The target is a DUF305 domain-containing protein from Acinetobacter.

Target sequence: MSEQQSATTSNSNDSSEFYSLSTRAYMELTSRMHADMQINYTGNADIDFMRGMIPHHQVVVDMAKVALKYGYDPEVRMLAKNMILAQDIDIKVINAWLKRHFL

Starting minibinder sequence: SEAEEVPEEYRELAELSEASERDMEEAQRLAQEIIEKAQEIAASEPGSEEDRRARAELRALAARLIRILEQLGFDHEKLEAFLDEVLA

Modelled complex:
Amino acid sequence: MSEQQSATTSNSNDSSEFYSLSTRAYMELTSRMHADMQINYTGNADIDFMRGMIPHHQVVVDMAKVALKYGYDPEVRMLAKNMILAQDIDIKVINAWLKRHFL
Amino acid sequence: SEAEEVPEEYRELAELSEASERDMEEAQRLAQEIIEKAQEIAASEPGSEEDRRARAELRALAARLIRILEQLGFDHEKLEAFLDEVLA
């Protein structure tokens, strides 16, 4: 853990091998979140809210899955499970609303 | 929204849309109740009367949510995964 990001490792490892699998997963999700948050606002508060909430909810689901795959703490794991269920239902509702409004 | 003076056939479509909205609200409510029961299970002594009751109630809520999700045309894969984790 004291060995920080050395430029070009001496073997088949790439730079990502200095981070744990969970850290790499969280870093990847954060990068995708920034890209997915670039929506074109319409000026309609209802539409902009509904469109913007999908990437927010999806990131929460994906982060919770990482916590369940690599994490051990029972309290954290329970929260992650609860978040996945709640966010999934909300995403379905949001998508149904957008479909009904041809968006 | 301003559909108060619509032909009869369009009124029926509006009523179907409102029923679907009520089902979606019920699905959200059921999901929250399921989460609360999962928290009760986690806080209960395994095998206690409270544990057994909360597990039975969670299964009943889940069956209702599955039925509503199917009526709305939604999958229930994430709900099933949740149940497998909580009820294991």
């Amino acid at each position: 853990m004291s060995e920080q990001q050395s430029a070009t490792t001496s073997n088949s490892n790439d730079s990502s091998e200095f981070y744990s699998l969970s850290t790499r997963a969280y870093m990847e999700l954060t990068s995708r979140m920034h890209a997915d948050m670039q929506i074109n606002y319409t000026g309609n508060a209802d539409i902009d809210f509904m469109r913007g909430m999908i990437p927010h909810h999806q990131v929460v689901v994906d982060m919770a899955k990482v916590a369940l795959k690599y994490g051990y703490d029972p309290e954290v794991r329970m929260l992650a499970k609860n978040m996945i269920l709640a966010q999934d239902i909300d995403i379905k509702v949001i998508n149904a609303w957008l479909k009904r409004h041809f968006l | 929204s301003e559909a108060e003076e619509v032909p009869e056939e369009y009124r029926e479509l509006a009523e179907l849309s409102e029923a679907s909205e009520r089902d979606m609200e019920e699905a959200q409510r059921l999901a929250q109740e399921i989460i609360e029961k999962a928290q009760e299970i986690a806080a209960s002594e395994p095998g206690s009367e409270e544990d057994r009751r909360a597990r039975a109630e969670l299964r009943a809520l889940a069956a209702r949510l599955i039925r509503i999700l199917e009526q709305l045309g939604f999958d229930h894969e994430k709900l099933e995964a949740f149940l497998d984790e909580v009820l294991a």

All the effects described here come from scoring the interfaces of computationally predicted structures, so neither structures nor outcomes are measured.

The first trial makes two changes in the binder's first helix, Ile34→Phe and Ala42→Pro, and the result is far inferior to the starting design by the score. Originally, Ile34 rests against target Leu85 and Ala42 just grazes target Met78. The variant has no reliably predicted pose. Proline may disrupt the helix, or the larger ring may crowd the interface, but the two effects cannot be separated.

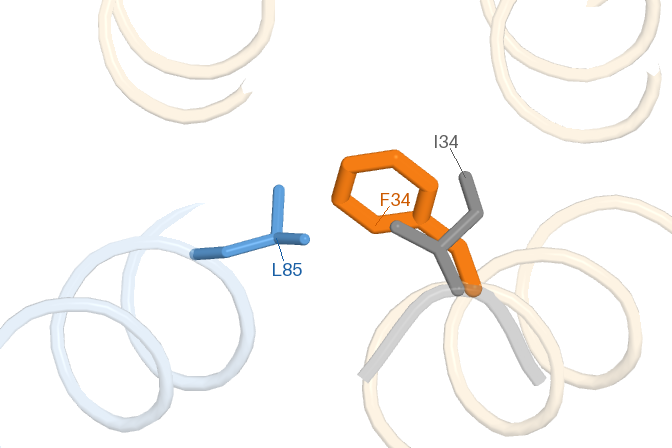
Ile34→Phe beside target Leu85, overlaid on the earlier design's pose, with the old side chain gray, the new one orange and the target residue blue. The close-ups each come from a single predicted structure, whose polar contacts are dashed; a bond that most other predictions lack is treated as absent in the text.

Again from the starting design, Glu85→Gly in the binder's third helix makes predicted affinity much lower. The glutamate lies against target Lys81 and forms a salt bridge with it, and without that side chain the binder cannot be placed with confidence. Losing the charge pair is a likely cause, although glycine may also loosen the helix.

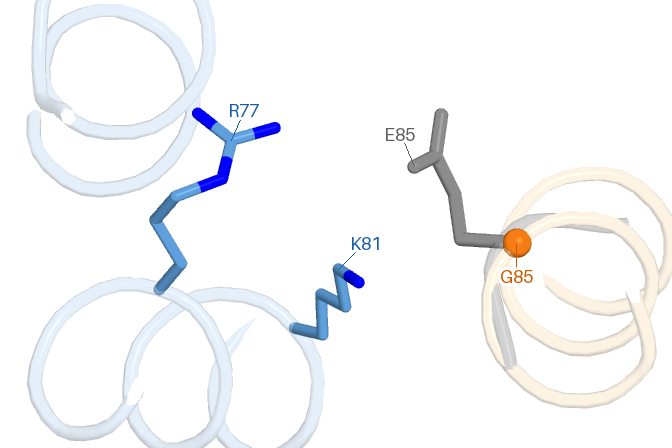
Glu85→Gly overlaid on the earlier pose, with target Arg77 and Lys81.

With Met24→Glu in the binder's first helix, the modelled interaction gets much stronger. Methionine touches target Val93 and Ala96. Glutamate keeps the Val93 contact and adds a salt bridge to target Arg100, which probably explains the gain: its carbon stem still meets a nonpolar surface while its tip finds an opposite charge. Elsewhere, binder Leu65 replaces Leu69 against target Ile89. This becomes the best design so far.

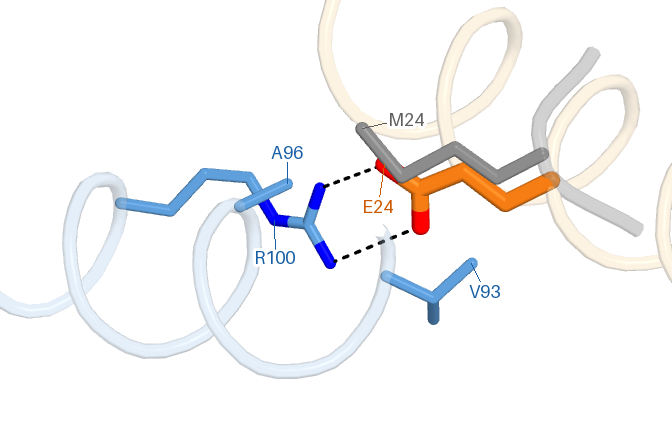
Met24→Glu with target Val93, Ala96 and Arg100.

The next trial pairs Ile35→Met with Ala38→Ser in the same helix and gives a much poorer predicted binder. Methionine still meets target Asn82, while serine turns alanine's faint contacts into packing against target Met78 and a hydrogen bond to Asn82. However, the binder shifts, and its Glu85 loses the salt bridge to target Lys81. New local contacts can apparently cost more elsewhere than they bring.

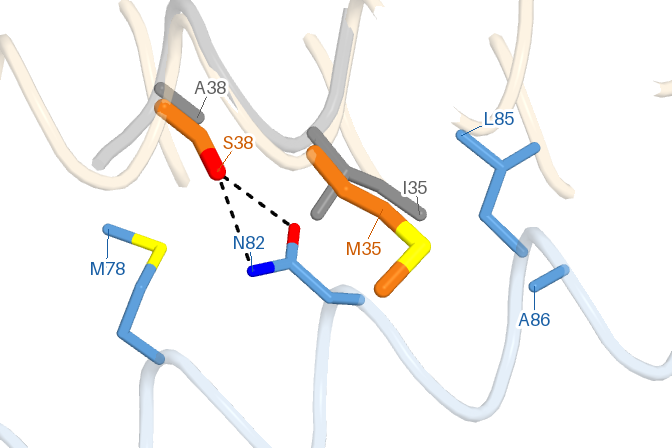
Ile35→Met and Ala38→Ser with target Met78, Asn82, Leu85 and Ala86.

Phe74→Tyr in a binder loop and Leu79→Arg in the third helix are together predicted to destabilize the complex greatly. Beforehand, Phe74 leans on target Lys92 and Leu79 on target Leu85; afterwards, no dependable pose emerges. Putting a charge into a contact between two leucines seems the harsher change, though neither is tested alone.

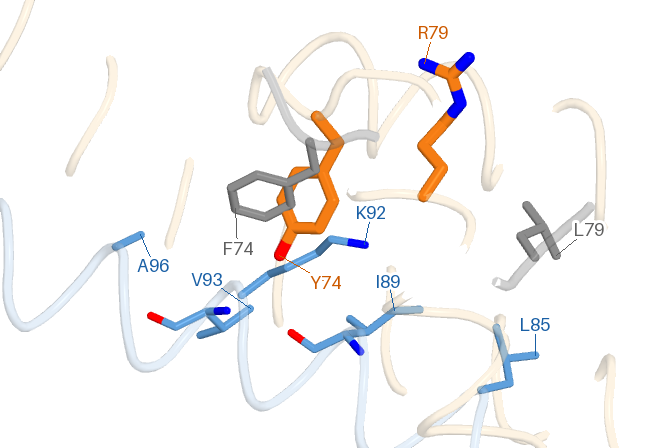
Phe74→Tyr and Leu79→Arg overlaid on the earlier pose, with target Leu85, Ile89, Lys92, Val93 and Ala96.

When the binder takes Ile35→Leu and Asp75→Thr, the modelled interaction gets much weaker. Leucine keeps the contact with target Asn82 and also reaches target Leu85. In the loop, however, Asp75 holds target Lys92 through a salt bridge and a backbone hydrogen bond, whereas threonine scarcely reaches it. That loss plausibly outweighs the extra packing, but the leucine may carry its own cost.

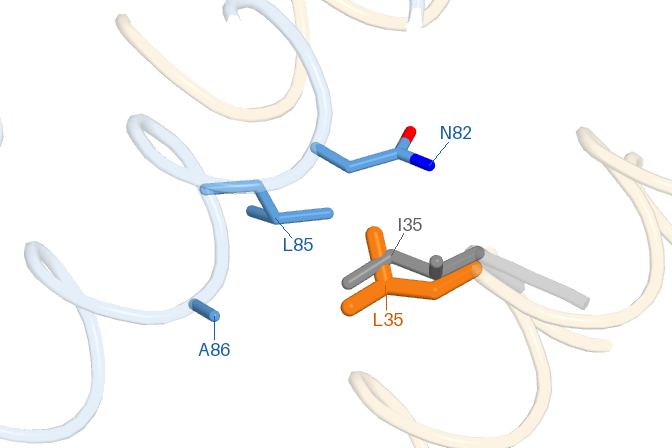
Ile35→Leu with target Asn82, Leu85 and Ala86.

Combining Ala31→Val in the binder's first helix with Phe82→Tyr in its third gives higher predicted affinity. Alanine only brushes target Leu85 and Ile89, while valine settles against both and against target Ala86. Tyrosine preserves the ring's contacts with target Lys81, Asn82 and Leu85 and adds a hydrogen bond to Asn82. Binder Glu21 also comes to rest on target Arg100, and binder Leu69 takes back target Ile89 from Leu65. Either modest enlargement could be responsible, and both are carried forward.

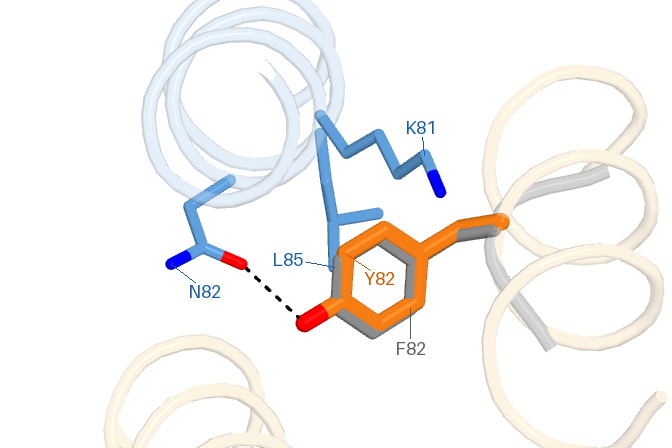
Phe82→Tyr with target Lys81, Asn82 and Leu85.

Next come Glu24→Asp and Ile35→Leu, which leave the binder far inferior by the score. Aspartate retains the contact with target Val93 and the bridge to target Arg100, and leucine still meets target Asn82. Binder Ser20 gains a hydrogen bond to Arg100, while binder Val31 loses its packing against target Leu85. These small differences do not readily explain so large a drop.

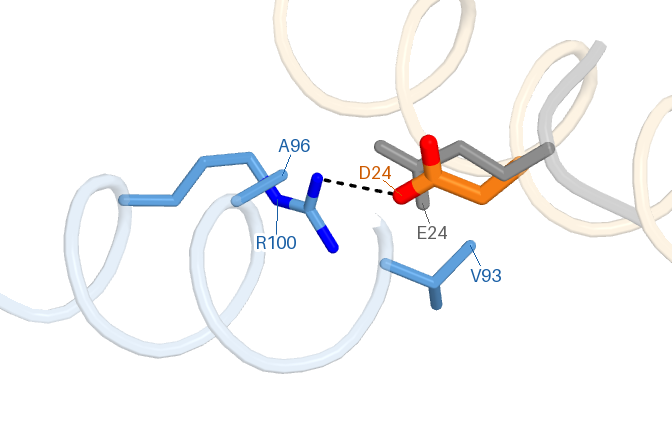
Glu24→Asp with target Val93, Ala96 and Arg100.

Gln39→Tyr, in the binder's first helix, leaves predicted affinity about the same. Glutamine hardly reaches target Asn82, whereas tyrosine hydrogen-bonds to it and lies against target Met78, as binder Ala38 now does too. More contacts do not necessarily make a better design, and the change is not kept.

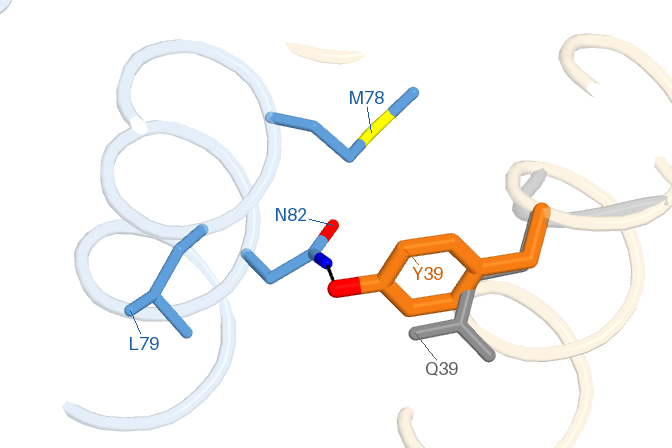
Gln39→Tyr with target Met78, Leu79 and Asn82.

A variant carrying Glu24→Arg and Lys78→Arg is a far poorer predicted binder. At binder position 78, arginine behaves like lysine, bridging to target Asp88 while sitting near the positive target Lys65. At position 24, it still touches target Val93 but puts a like charge beside target Arg100, and binder Glu21 loses its own packing and salt bridge there. The charge reversal is therefore the likelier cause.

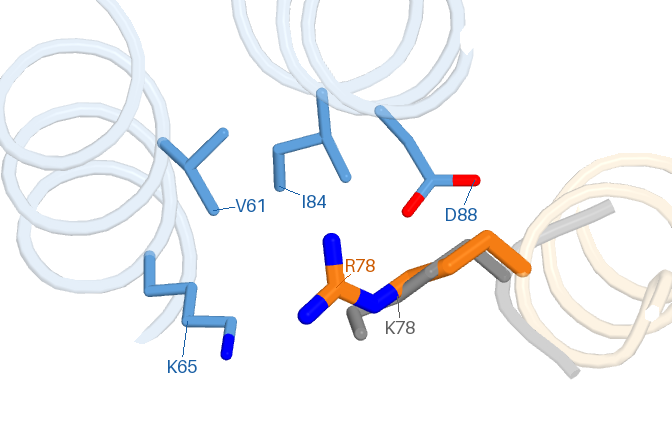
Lys78→Arg with target Val61, Lys65, Ile84 and Asp88.

After the binder changes Gln39→Glu and Phe74→Asp, the modelled interaction is essentially unchanged. Glu39 turns a faint contact with target Asn82 into a hydrogen bond, and Asp74 lies against target Lys92 as the ring does. Binder Glu24 picks up target Ala96, but binder Glu21 loses its bridge to target Arg100. Gains and losses may cancel, and the best design so far stays as it is.

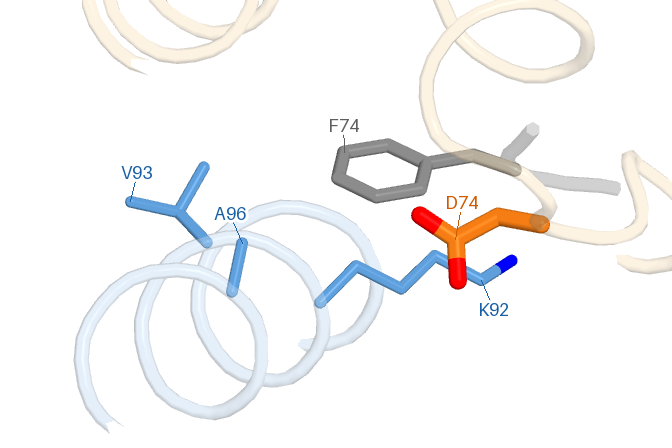
Phe74→Asp with target Lys92, Val93 and Ala96.

The following trial applies Ala42→Met, Asp75→Pro, Leu79→Phe and Glu85→Arg to the binder, and predicted affinity is far lower. No trustworthy pose results, so only the old contacts offer clues. Ala42 has little contact to lose, but Leu79 sits on target Leu85, and the two acids bridge to target Lys92 and Lys81. Removing both bridges, with one charge reversed, could well account for the result.

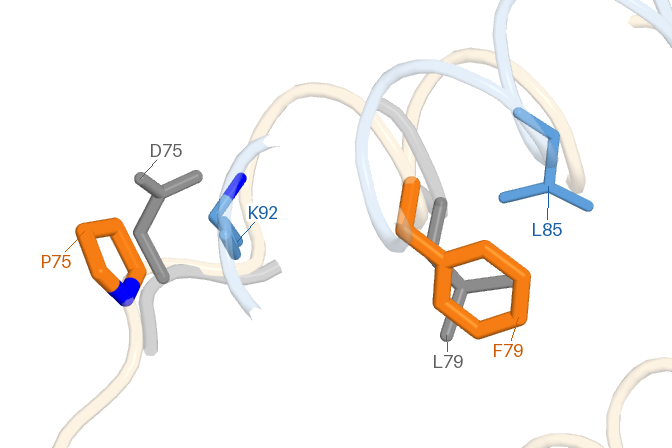
Asp75→Pro and Leu79→Phe overlaid on the earlier pose, with target Leu85 and Lys92.

Ile35→Val, Ala38→Leu, Tyr82→Glu and Glu85→Asn in the binder are predicted to destabilize the complex severely. The variant's placement is uncertain. It gives up the ring that covers target Lys81, Asn82 and Leu85, along with the existing bridge to Lys81, and it alters side-chain size beside target Asn82 and Met78. Any of these could contribute.

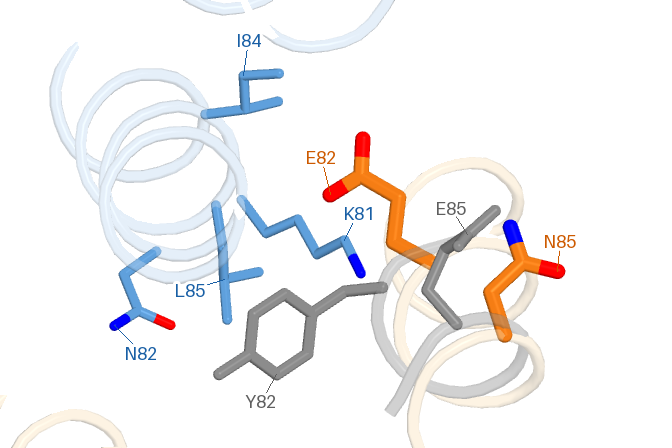
Tyr82→Glu and Glu85→Asn overlaid on the earlier pose, with target Lys81, Asn82, Ile84 and Leu85.

With Glu24→Gln, Gln32→Leu, Ala38→Ser and Phe74→His, the binder is much inferior by the score. Again the prediction settles on no clear pose. The original Gln32 and Ala38 only skim target Ala86 and Met78, while Phe74 rests on target Lys92. Neutral glutamine at position 24 cannot keep the salt bridge to target Arg100, which makes it a reasonable suspect.

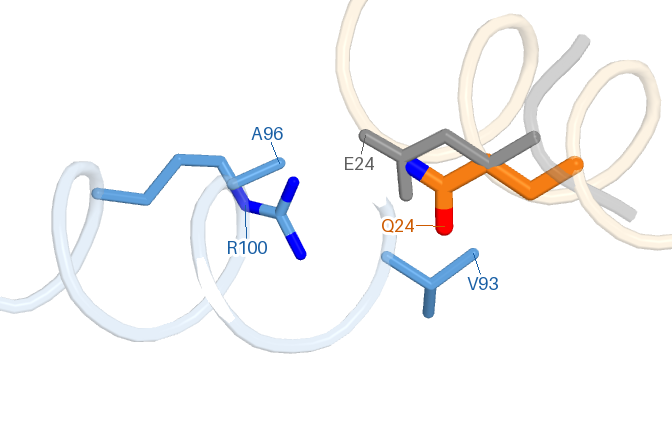
Glu24→Gln overlaid on the earlier pose, with target Val93, Ala96 and Arg100.

Together, Ala42→Gln, Glu45→Arg, Phe74→Trp and Lys78→Val yield a better predicted binder. Gln42 makes fuller contact with target Met78 and hydrogen-bonds to the backbone of target Pro74. Trp74 extends the loop's reach from target Lys92 to Val93. Val78 gives up the bridge to target Asp88, but removes a like charge near target Lys65 and nestles against target Ile84, Leu85 and Asp88. Binder position 45 has no consistent target contact before or after. Broader packing and less repulsion may both help, though no single change can be credited. All four enter the best design so far.

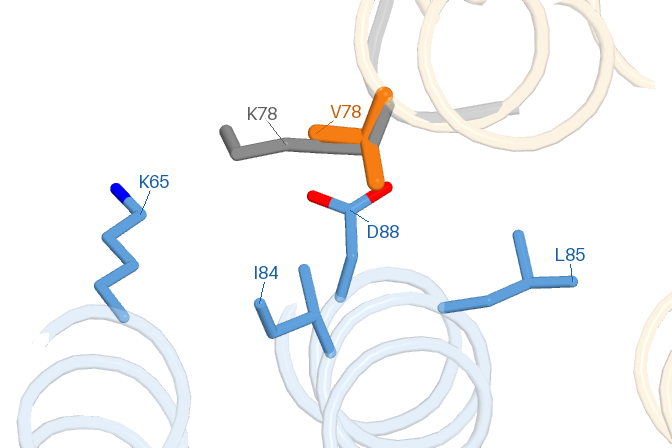
Lys78→Val with target Lys65, Ile84, Leu85 and Asp88.

On that binder, Gln39→Glu and Leu79→Trp make the modelled interaction much weaker. Position 39 remains only faintly in touch with target Asn82. Tryptophan keeps target Leu85 and adds Ile89, but binder Val31, Leu69 and Val78 lose their packing against target Leu85, Ile89 and Ile84, respectively. Since Glu39 is tolerated in an earlier pairing, the likelier cause is the bulky ring displacing its neighbours.

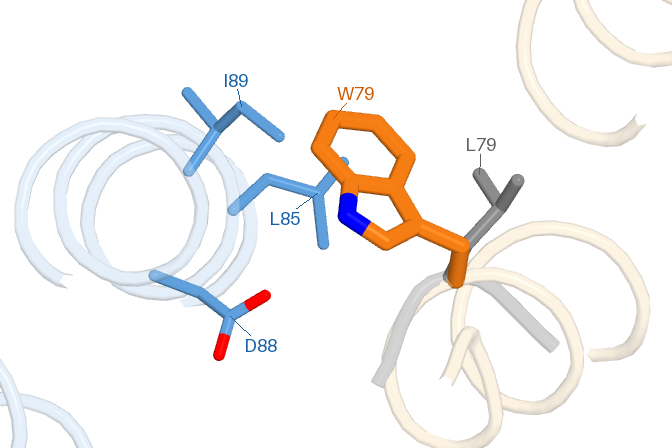
Leu79→Trp with target Leu85, Asp88 and Ile89.

The best design overall carries Met24→Glu, Ala31→Val, Ala42→Gln, Glu45→Arg, Phe74→Trp, Lys78→Val and Phe82→Tyr. Its interface is confidently modelled, and its predicted affinity is far higher than that of the starting design.

Final sequence: SEAEEVPEEYRELAELSEASERDEEEAQRLVQEIIEKAQEIQASRPGSEEDRRARAELRALAARLIRILEQLGWDHEVLEAYLDEVLA

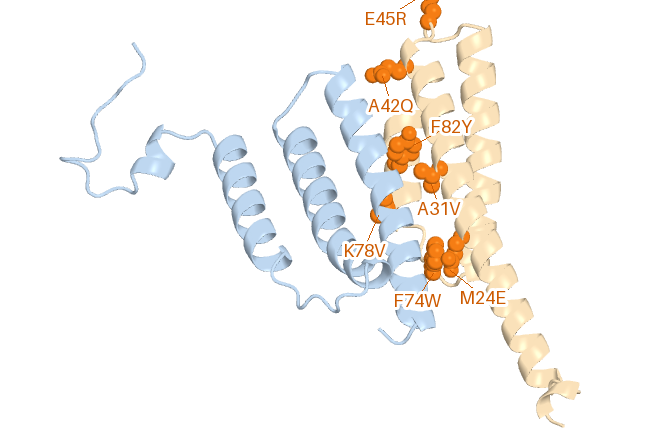
The whole final complex, with the target pale blue, the binder pale orange and side chains that differ from the start as orange spheres.

Against this target, the predictions favor a snug nonpolar centre flanked by acidic side chains. Binder Glu21 and Glu24 pair with target Arg100, binder Asp75 with target Lys92, and binder Glu85 with target Lys81. The glutamates at 24 and 85 have the clearest support, because each is tested by a single change.

In the centre, the predictions favor moderately sized aliphatic residues at binder positions 31, 69, 78 and 79, covering the patch formed by target Ile84, Leu85 and Ile89. Around them, binder Ile35 and Tyr82 meet target Asn82, binder Trp74 spans target Lys92 and Val93, and binder Gln28 and Gln42 hydrogen-bond to target Asp90 and the Pro74 backbone. Extra contacts from binder position 39 bring no evident benefit.

The predictions argue against removing or reversing the negative charges at binder positions 24, 75 and 85, placing a bulky or charged residue at 79, replacing Ile35, and putting glycine or proline into the contacting helices. Most of these warnings rest on combined changes, so they are less certain for any one residue.